The target was a winged helix-turn-helix transcriptional regulator from Acidobacteriota: MPTEMTTLADSETMIPPDAGENVYDDGHLRVEHDNYYVSLDGRTLKLPRKEFLILSRLARNPDRIVPAEDIWLHAWGSRAPFNAESLHVHIYRLRQRLGPAGLRIETMINVGYRLMAPARGGNAASGHEG

The starting binder was an antibody Fv: VH: QVQLVQSGAEVKKPGASVKVSCKASGYTFTFYLMHWVRQAPGQGLEWMGWIYPGDGDTNYAQKVQGRVTMTADTSTSTAYMDLRSLRSDDTAVYYCARDYGDIPMLVWGQGTTVTVSS VL: DIVMTQTPLSLSVTPGQPASISCKSSQSLLRSYNGNSLYWYLQKPGQPPQLLIYEGSKRASGVPDRFSGSGSGTDFTLKISRVEAEDVGIYYCMQDLGLPNTFGQGTKVEIK

Here is the predicted structure of the unmutated complex.
């Protein structure tokens, strides 16, 4: 069996090839999409299923607006009619459970929501993050 | 137009339970969070929890956790707060209050006085 | 829990004079969206609370422009430019950044 993908240098510089896009990890918030797992600063965070699915959908496209209808379809499925007010309530609850990381979920009025990656290094109100 | 109308005053003995109702009108009941807030005589406001009538989900303040149950009847657009094992320090005016979007507690009920005395 | 501290707890004002109420939070209430998660309510005698100011500085519908909110982060101020008789009551600040939602102790405003 060829061992071309198992060199130590490869493991130090990149995510293993078979991990793909299964994990969002910004040094503070970690989301394992297929494992239904979330942690904040290394501490496991239990989320209700819909809140996890919302976070997972946002975390697949960090820094990019995700339309509200796309978030709804991912979390509620195609049989539930889109309800912006209900989505808003679930975003509210998710923000509360994420503590400081919840501040990085931005509302884009009449469009959707966006998970912002942690701020770049600097002196604002934030510490330095990864 | 939007109104929250609460049940009448209650007098209870320690150890009893009370169930306060809050009937909503003028909006879609299942779309917004409903908070419960209480105010002991001469004291400030204390948040007790919220219910989302759309799915029945709740969040309770730790101080009342285990003694409170918040429910919603969507057929009558009525929220309920059931407080058990009453103590004299549960004497208060109990308010329901509804969010509007990102504005918390925009509309308040008139309040329900609950008196707990032996 | 986010602690909200109001000063003063009581305020006696000559009609037509200004009033100022301070609210300090134990942590920043600033959000990247919708500004500060800070709200001011007035509870008039015998009435439920009513919203005056939302998001730190925005007046609710029907609130006179003599009421203004300012501040950001941890330090907030409610000002009444000219106190009128109908302004009597207890003023509360409240945060909605985290659960439990928490209120300041209240500031009782009276006319002297």
């Amino acid at each position: 069996m060829p061992t071309e993908m198992t060199t130590l240098a490869d493991s130090e510089t990149m995510i293993p090839p078979d991990a793909g896009e299964n994990v969002y990890d910004d040094g503070h918030l970690r989301v394992e999409h297929d494992n239904y797992y979330v942690s904040l600063d290394g501490r496991t965070l239990k989320l209700p299923r819909k809140e996890f699915l919302i976070l997972s959908r946002l975390a697949r496209n960090p820094d990019r607006i995700v339309p509200a209808e796309d978030i709804w379809l991912h979390a509620w499925g195609s049989r539930a009619p889109f309800n912006a007010e209900s989505l808003h309530v679930h975003i509210y609850r998710l923000r509360q459970r994420l503590g400081p990381a919840g501040l990085r979920i931005e509302t884009m009025i009449n469009v959707g929501y966006r998970l912002m990656a942690p701020a770049r290094g600097g002196n604002a109100a934030s510490g330095h993050e990864g | 137009q939007v109104q929250l109308v609460q049940s009448g005053a209650e007098v209870k003995k320690p150890g009893a339970s009370v169930k306060v109702s809050c009937k909503a009108s003028g909006y879609t009941f299942t779309f917004y969070l409903m908070h419960w807030v209480r105010q002991a005589p001469g004291q400030g406001l204390e948040w007790m929890g919220w219910i989302y009538p759309g799915d029945g989900d709740t969040n309770y303040a730790q101080k009342v956790q285990g003694r409170v149950t918040m429910t919603a009847d969507t057929s009558t657009s009525t929220a309920y707060m059931d407080l058990r094992s009453l103590r004299s320090d549960d004497t208060a005016v109990y308010y329901c209050a509804r969010d509007y979007g990102d504005i918390p507690m925009l509309v308040w009920g008139q309040g329900t006085t609950v008196t707990v005395s032996s | 829990d986010i602690v909200m501290t109001q000063t003063p707890l009581s305020l006696s004002v000559t009609p037509g004079q200004p009033a100022s109420i301070s609210c300090k939070s134990s942590q920043s209430l600033l959000r990247s969206y919708n500004g500060n998660s800070l709200y001011w309510y007035l509870q008039k005698p015998g009435q439920p609370p009513q919203l005056l100011i939302y998001e730190g500085s925005k007046r609710a519908s029907g609130v006179p422009d003599r009421f203004s909110g300012s501040g950001s982060g941890t330090d907030f101020t409610l000002k009444i430019s000219r106190v009128e008789a109908e302004d009597v009551g207890i003023y509360y600040c409240m945060q909605d950044l985290g659960l439990p939602n928490t209120f300041g102790q209240g500031t009782k405003v009276e006319i002297k």

The site centred on a target helix running from about E85 to R97, with V89 and Y92 forming a greasy patch among polar and charged neighbours. VH covered E85 through R93, while VL met Y92, R95, Q96 and nearby L103. Binder residues are marked VH or VL here and numbered sequentially along each chain. All the structures and outcomes below were computed, and none was measured at the bench.

## Mutant 1: VH 99

The model said that D to A at position 99 of VH greatly strengthened the interface with the target. Neither side chain made a steady target contact from this spot in CDR-H3. Elsewhere, VL S32 moved its hydrogen bond from the backbone of target L103 to target E106.

Those contacts hardly explain so large a gain, though removing a charge may have helped the loop settle. This mutant became the current lead.

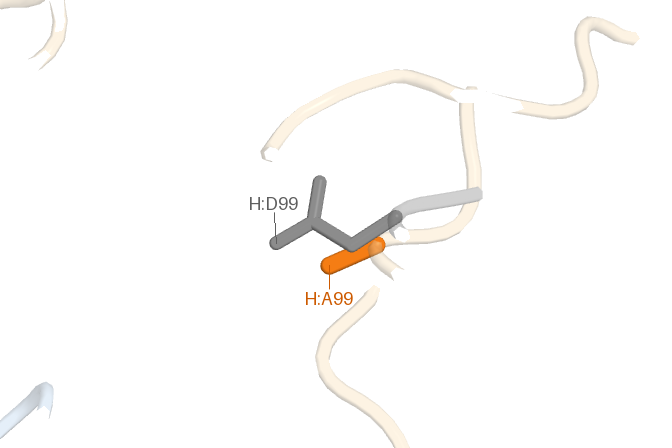
VH D to A at position 99, with the old side chain gray and the new one orange; target residues, otherwise blue, are too distant to be drawn. The close-ups each come from a single predicted structure, whose polar contacts are dashed; the text follows the consensus of the predictions, so the two can differ.

## Mutant 2: VH 32

Next came Y to N at position 32 of VH, and the predicted call was little change in binding. The CDR-H1 tyrosine had rested against target E85, whereas asparagine only grazed target E85 and V89. The ring apparently contributed little, and the lead stayed as it was.

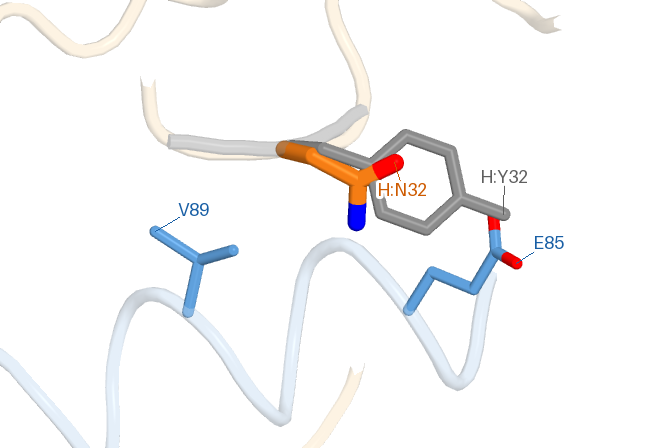
VH Y to N at position 32, beside target E85 and V89.

## Mutant 3: VH 52 and 57, VL 98

With Y to T at position 52 and D to Q at position 57 of VH, plus G to H at position 98 of VL, the binder's hold was expected to loosen sharply. In CDR-H2, VH Y52 had hydrogen-bonded to target S86 and covered V89 and H90; threonine instead bonded to target R93. VH Q57 lay against target P48 and R93 but lacked the aspartate's salt bridges to R93 and R97. VL 98 remained peripheral.

Losing ring packing and charge pairing together may have been too much, but no single edit could be blamed. None was kept.

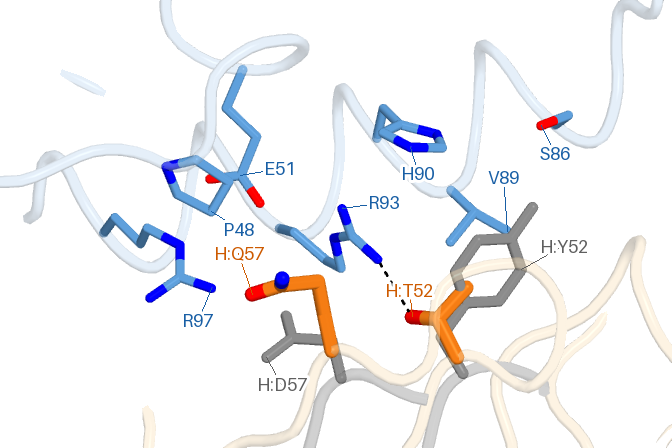
VH D to Q at position 57 and Y to T at position 52, with target residues including S86, V89, H90, R93 and R97.

## Mutant 4: VH 35

Compared with the current lead, H to Y at position 35 of VH was predicted to preserve affinity. Histidine had scarcely reached target Y92, and the longer tyrosine formed a hydrogen bond to it. A new bond must repay the cost of stripping water from both partners, which may be why this one brought no clear benefit. The lead kept its histidine.

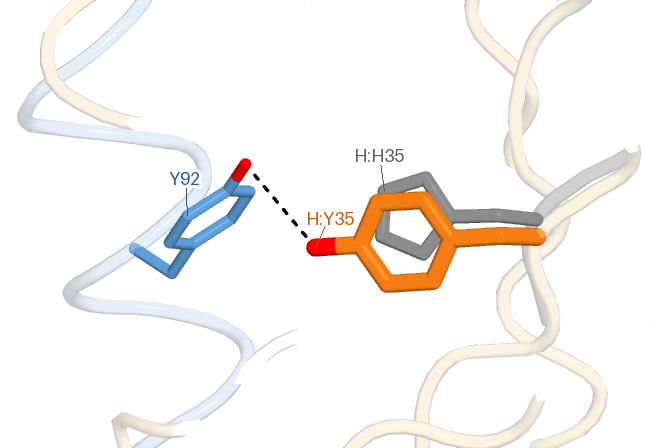
VH H to Y at position 35, next to target Y92.

## Mutant 5: VH 33 and 52, VL 34

According to the model, L to I at position 33 and Y to T at position 52 of VH, with N to T at position 34 of VL, left the interface about as strong as before. VH I33 still covered target V89 and Y92 and also reached R93, to which VH T52 again hydrogen-bonded. VL T34 lost the asparagine's faint contacts. VH W50 gained packing against target Y92 and Q96, while VL S32 and VL Y33 lost their hydrogen bonds to target E106 and R95.

The ring at VH 52 was therefore dispensable in this setting, perhaps because its neighbours compensated. The lead was unchanged.

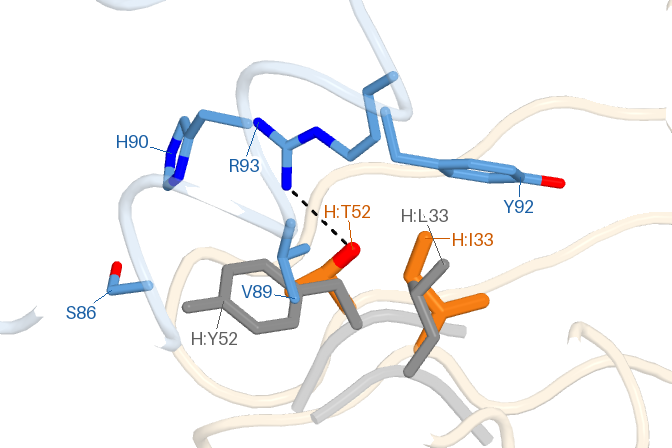
VH L to I at position 33 and Y to T at position 52, with target S86, V89, H90, Y92 and R93.

## Mutant 6: VL 32, 98 and 99

This mutant combined S to D at position 32, G to A at position 98 and L to D at position 99, all in VL. The predicted call was much weaker binding. In the lead, VL S32 hydrogen-bonded to target E106, and VL L99 lay against target Q96 and bonded to it through the backbone. VL G98 only brushed that glutamine.

The mutant could not be placed reliably, so its contacts are unknown. An aspartate facing target E106 could have been repelled, and another could have spoiled the leucine's packing. The edits were dropped.

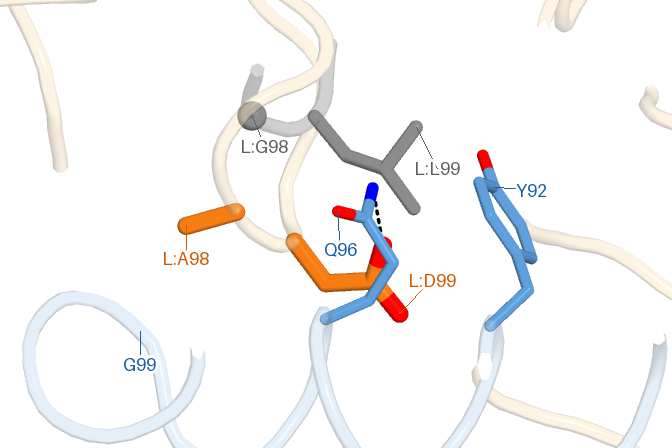
VL L to D at position 99 and G to A at position 98, near target Y92, Q96 and G99.

## Mutant 7: VL 31

Once R to Y at position 31 of VL was present, the modelled grip loosened greatly. Both CDR-L1 side chains made only glancing contact, arginine with target L103 and tyrosine with target T107. However, VL S32 lost its hydrogen bond to target E106, and VL Y33 lost both its bond and its packing with target R95.

Mutant 5 had tolerated losing those two bonds, so a disturbed loop and the lost packing seem likelier causes. The arginine stayed.

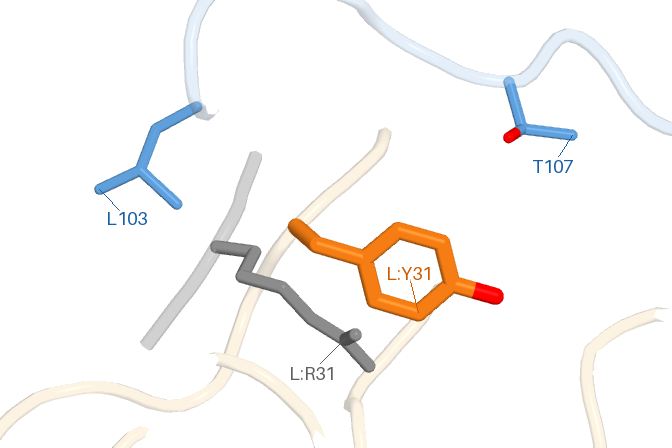
VL R to Y at position 31, with target L103 and T107.

## Mutant 8: VH 101

Set against the current lead, G to R at position 101 of VH was predicted to enhance affinity. The CDR-H3 glycine had offered a backbone hydrogen bond to target H88. Arginine gave that up, but lay along target E85 and formed a salt bridge with it.

A long, positive side chain appeared to suit this acidic end of the helix. The edit joined VH A99 in the new lead.

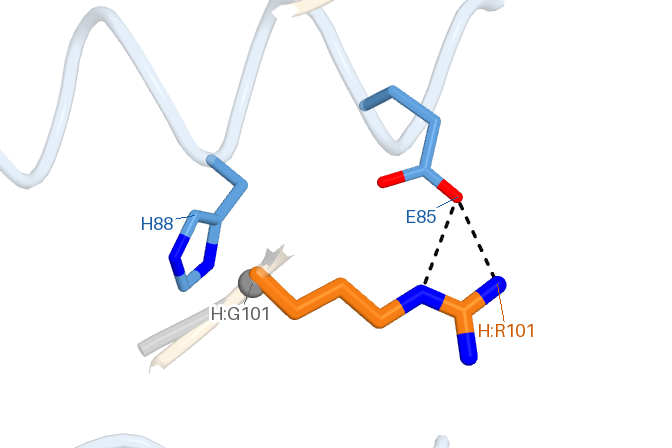
VH G to R at position 101, with target E85 and H88.

## Mutant 9: VL 96

The model said that D to I at position 96 of VL severely weakened the interface. The CDR-L3 aspartate had both hydrogen-bonded to and pressed against target Y92. Isoleucine did neither, making a backbone bond to target Q96 while VL L99 lost its own bond to that residue.

A branched, nonpolar side chain seemed a poor way to engage target Y92 from this side. The edit was not carried forward.

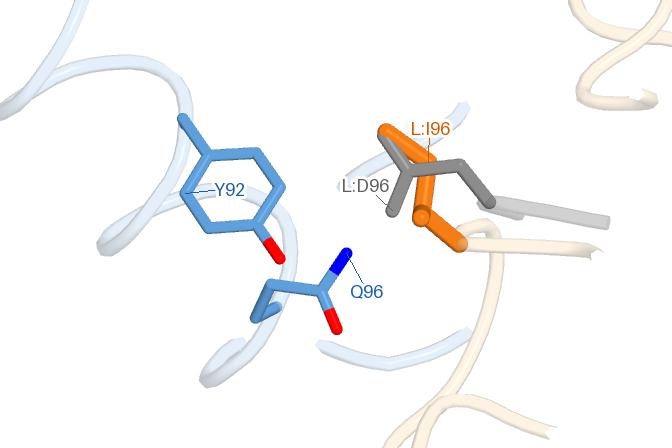
VL D to I at position 96, with target Y92 and Q96.

## Mutant 10: VH 31 and 52, VL 33

For F to N at position 31 and Y to F at position 52 of VH, together with Y to W at position 33 of VL, the predicted call was stronger binding. VH N31 replaced packing against target N83 with a hydrogen bond and stayed against E85. VH F52 lost the bond to target S86 but still covered V89 and H90. VL W33 lost the bond to target R95 while remaining against R95, L103, E106 and T107.

A polar partner for target N83 or a broader ring in CDR-L1 could have helped, but neither was tested alone. All three edits entered the lead.

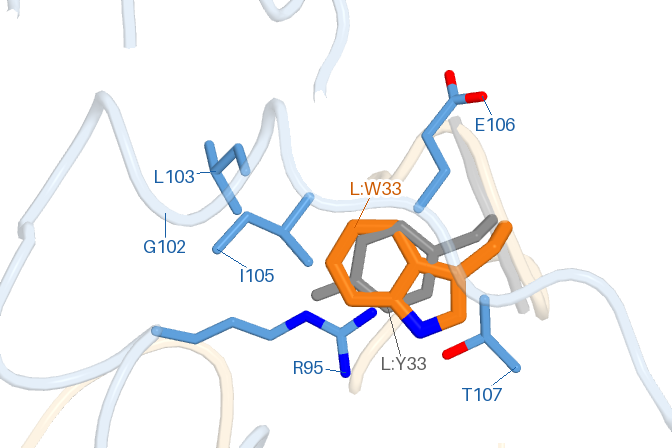
VL Y to W at position 33, among target residues including R95, L103, E106 and T107.

## Mutant 11: VH 33, 52 and 57

With L to Y at position 33, F to L at position 52 and D to S at position 57, all in VH, the hold was expected to slacken drastically. No trustworthy bound arrangement emerged. In the lead, VH L33 and VH F52 shared target V89, and VH D57 paired with target R93 and R97.

Tyrosine may have crowded the hydrophobic patch just as the other edits removed a ring and a charge. The lead stood.

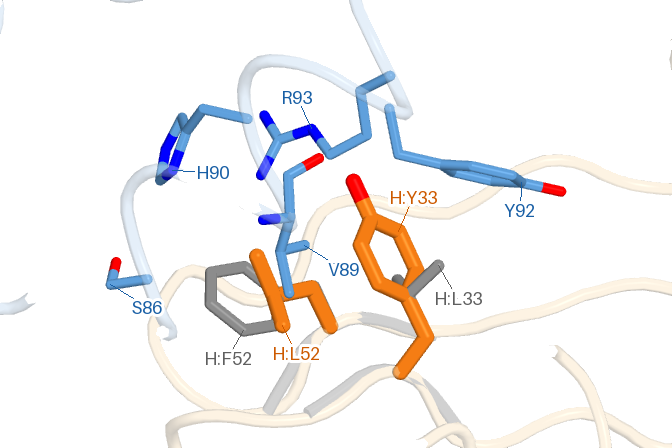
VH F to L at position 52 and L to Y at position 33, laid onto the lead's pose near target V89, H90, Y92 and R93.

## Mutant 12: VH 33, VL 99 and 101

Relative to the current lead, L to I at position 33 of VH, with L to E at position 99 and N to S at position 101 of VL, was predicted to reduce affinity. VH I33 still met target V89 and Y92, and VL E99 kept the leucine's backbone bond and packing with target Q96. VL S101 lost only a marginal contact with target Y92.

These nearly unchanged contacts did not explain the decline. The edits were set aside.

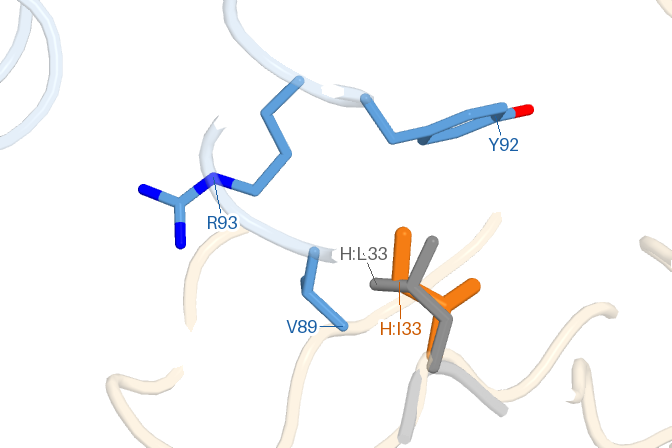
VH L to I at position 33, with target V89, Y92 and R93.

## Mutant 13: VH 57

In the model, D to P at position 57 of VH made the interface far weaker. Proline still touched target R93 and removed a negative charge near target E51, but the salt bridges to R93 and R97 disappeared. Proline also restricts the backbone, so the cost could have come from loop shape as well as charge. The aspartate was retained.

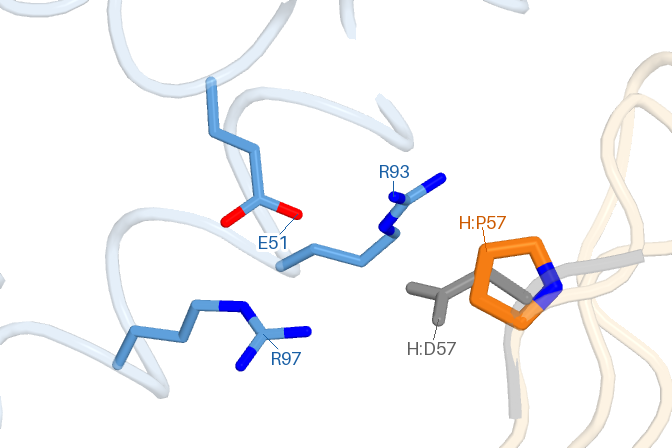
VH D to P at position 57, with target E51, R93 and R97.

## Mutant 14: VH 57, VL 31 and 96

Here D to I at position 57 of VH came with R to N at position 31 and D to E at position 96 of VL. The predicted call was essentially unchanged binding. VH I57 gave up the salt bridges and nestled against target P48 and R93. VL N31 only skimmed target L103, as arginine had. VL E96 stayed against target Y92 without the hydrogen bond, while VH W50 gained a bond and packing there.

The salt bridges were evidently replaceable in this combination, possibly through the added packing. The lead did not change.

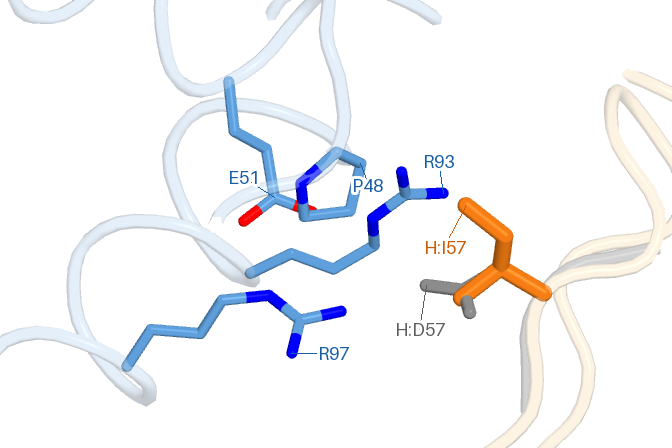
VH D to I at position 57, with target P48, E51, R93 and R97.

## Mutant 15: VH 32, 55 and 57

Given Y to W at position 32, D to N at position 55 and D to Y at position 57, all in VH, the computed hold was far looser. The complex was too uncertain for new contacts to be read. In the lead, VH Y32 had leaned on target E85, and both aspartates had formed salt bridges with target R93.

Leaving that arginine without either acidic partner is a plausible cause, though the two bulkier side chains may also have interfered. Nothing was kept.

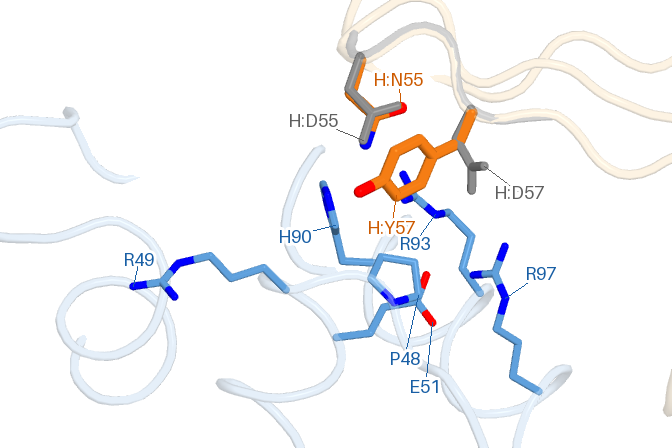
VH D to Y at position 57 and D to N at position 55, laid onto the lead's pose near target E51, H90, R93 and R97.

## Mutant 16: VL 32

Compared with the current lead, S to I at position 32 of VL was predicted to leave affinity about level. Isoleucine lost the hydrogen bond to target E106 but stayed against it and also reached target R104. Extra packing may have offset the missing bond, and the lead kept its serine.

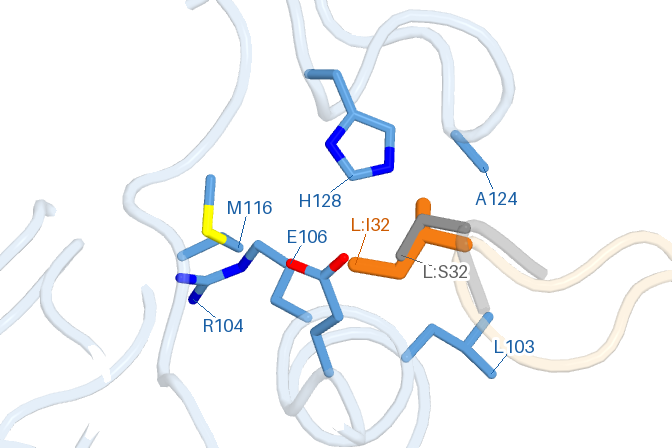
VL S to I at position 32, with target residues including L103, R104 and E106.

## The best design and what the target favored

Mutant 10 ranked best overall, with predicted binding far better than the start's: VH: QVQLVQSGAEVKKPGASVKVSCKASGYTFTNYLMHWVRQAPGQGLEWMGWIFPGDGDTNYAQKVQGRVTMTADTSTSTAYMDLRSLRSDDTAVYYCARAYRDIPMLVWGQGTTVTVSS VL: DIVMTQTPLSLSVTPGQPASISCKSSQSLLRSWNGNSLYWYLQKPGQPPQLLIYEGSKRASGVPDRFSGSGSGTDFTLKISRVEAEDVGIYYCMQDLGLPNTFGQGTKVEIK

It carried VH N31, F52, A99 and R101, along with VL W33, and its interface was modelled with confidence.

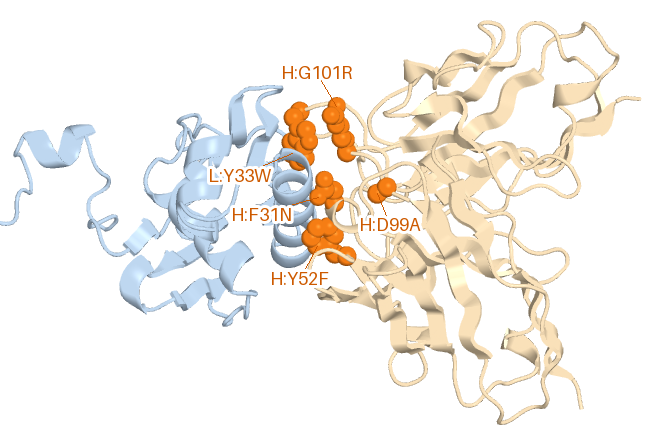
The whole final complex, with the target pale blue, the binder pale orange and side chains that differ from the start as orange spheres.

The predictions favored a hydrophobic centre flanked by matched charges. In the centre, an aliphatic side chain at VH 33 covered target V89 and Y92, with VH F52 and VH W50 alongside. On the flanks, VH R101 paired with target E85, VH D102 bonded to target H88, and VH D55 and D57 met target R93. At VH 99, alanine was strongly preferred to aspartate despite making no steady contact.

In VL, the predictions favored an aromatic ring at position 33 against target R95, an acidic residue at 96 against target Y92, and leucine at 99 against target Q96. VH 32, VH 35 and VL 32 each tolerated a lone substitution, and individual hydrogen bonds often came and went with little effect.

The clearest things to avoid were proline at VH 57, tyrosine at VL 31 and isoleucine at VL 96, each very costly on its own in the model. Acids at VL 99 and the removal of both CDR-H2 aspartates also looked unfavorable, though that evidence came only from combined edits.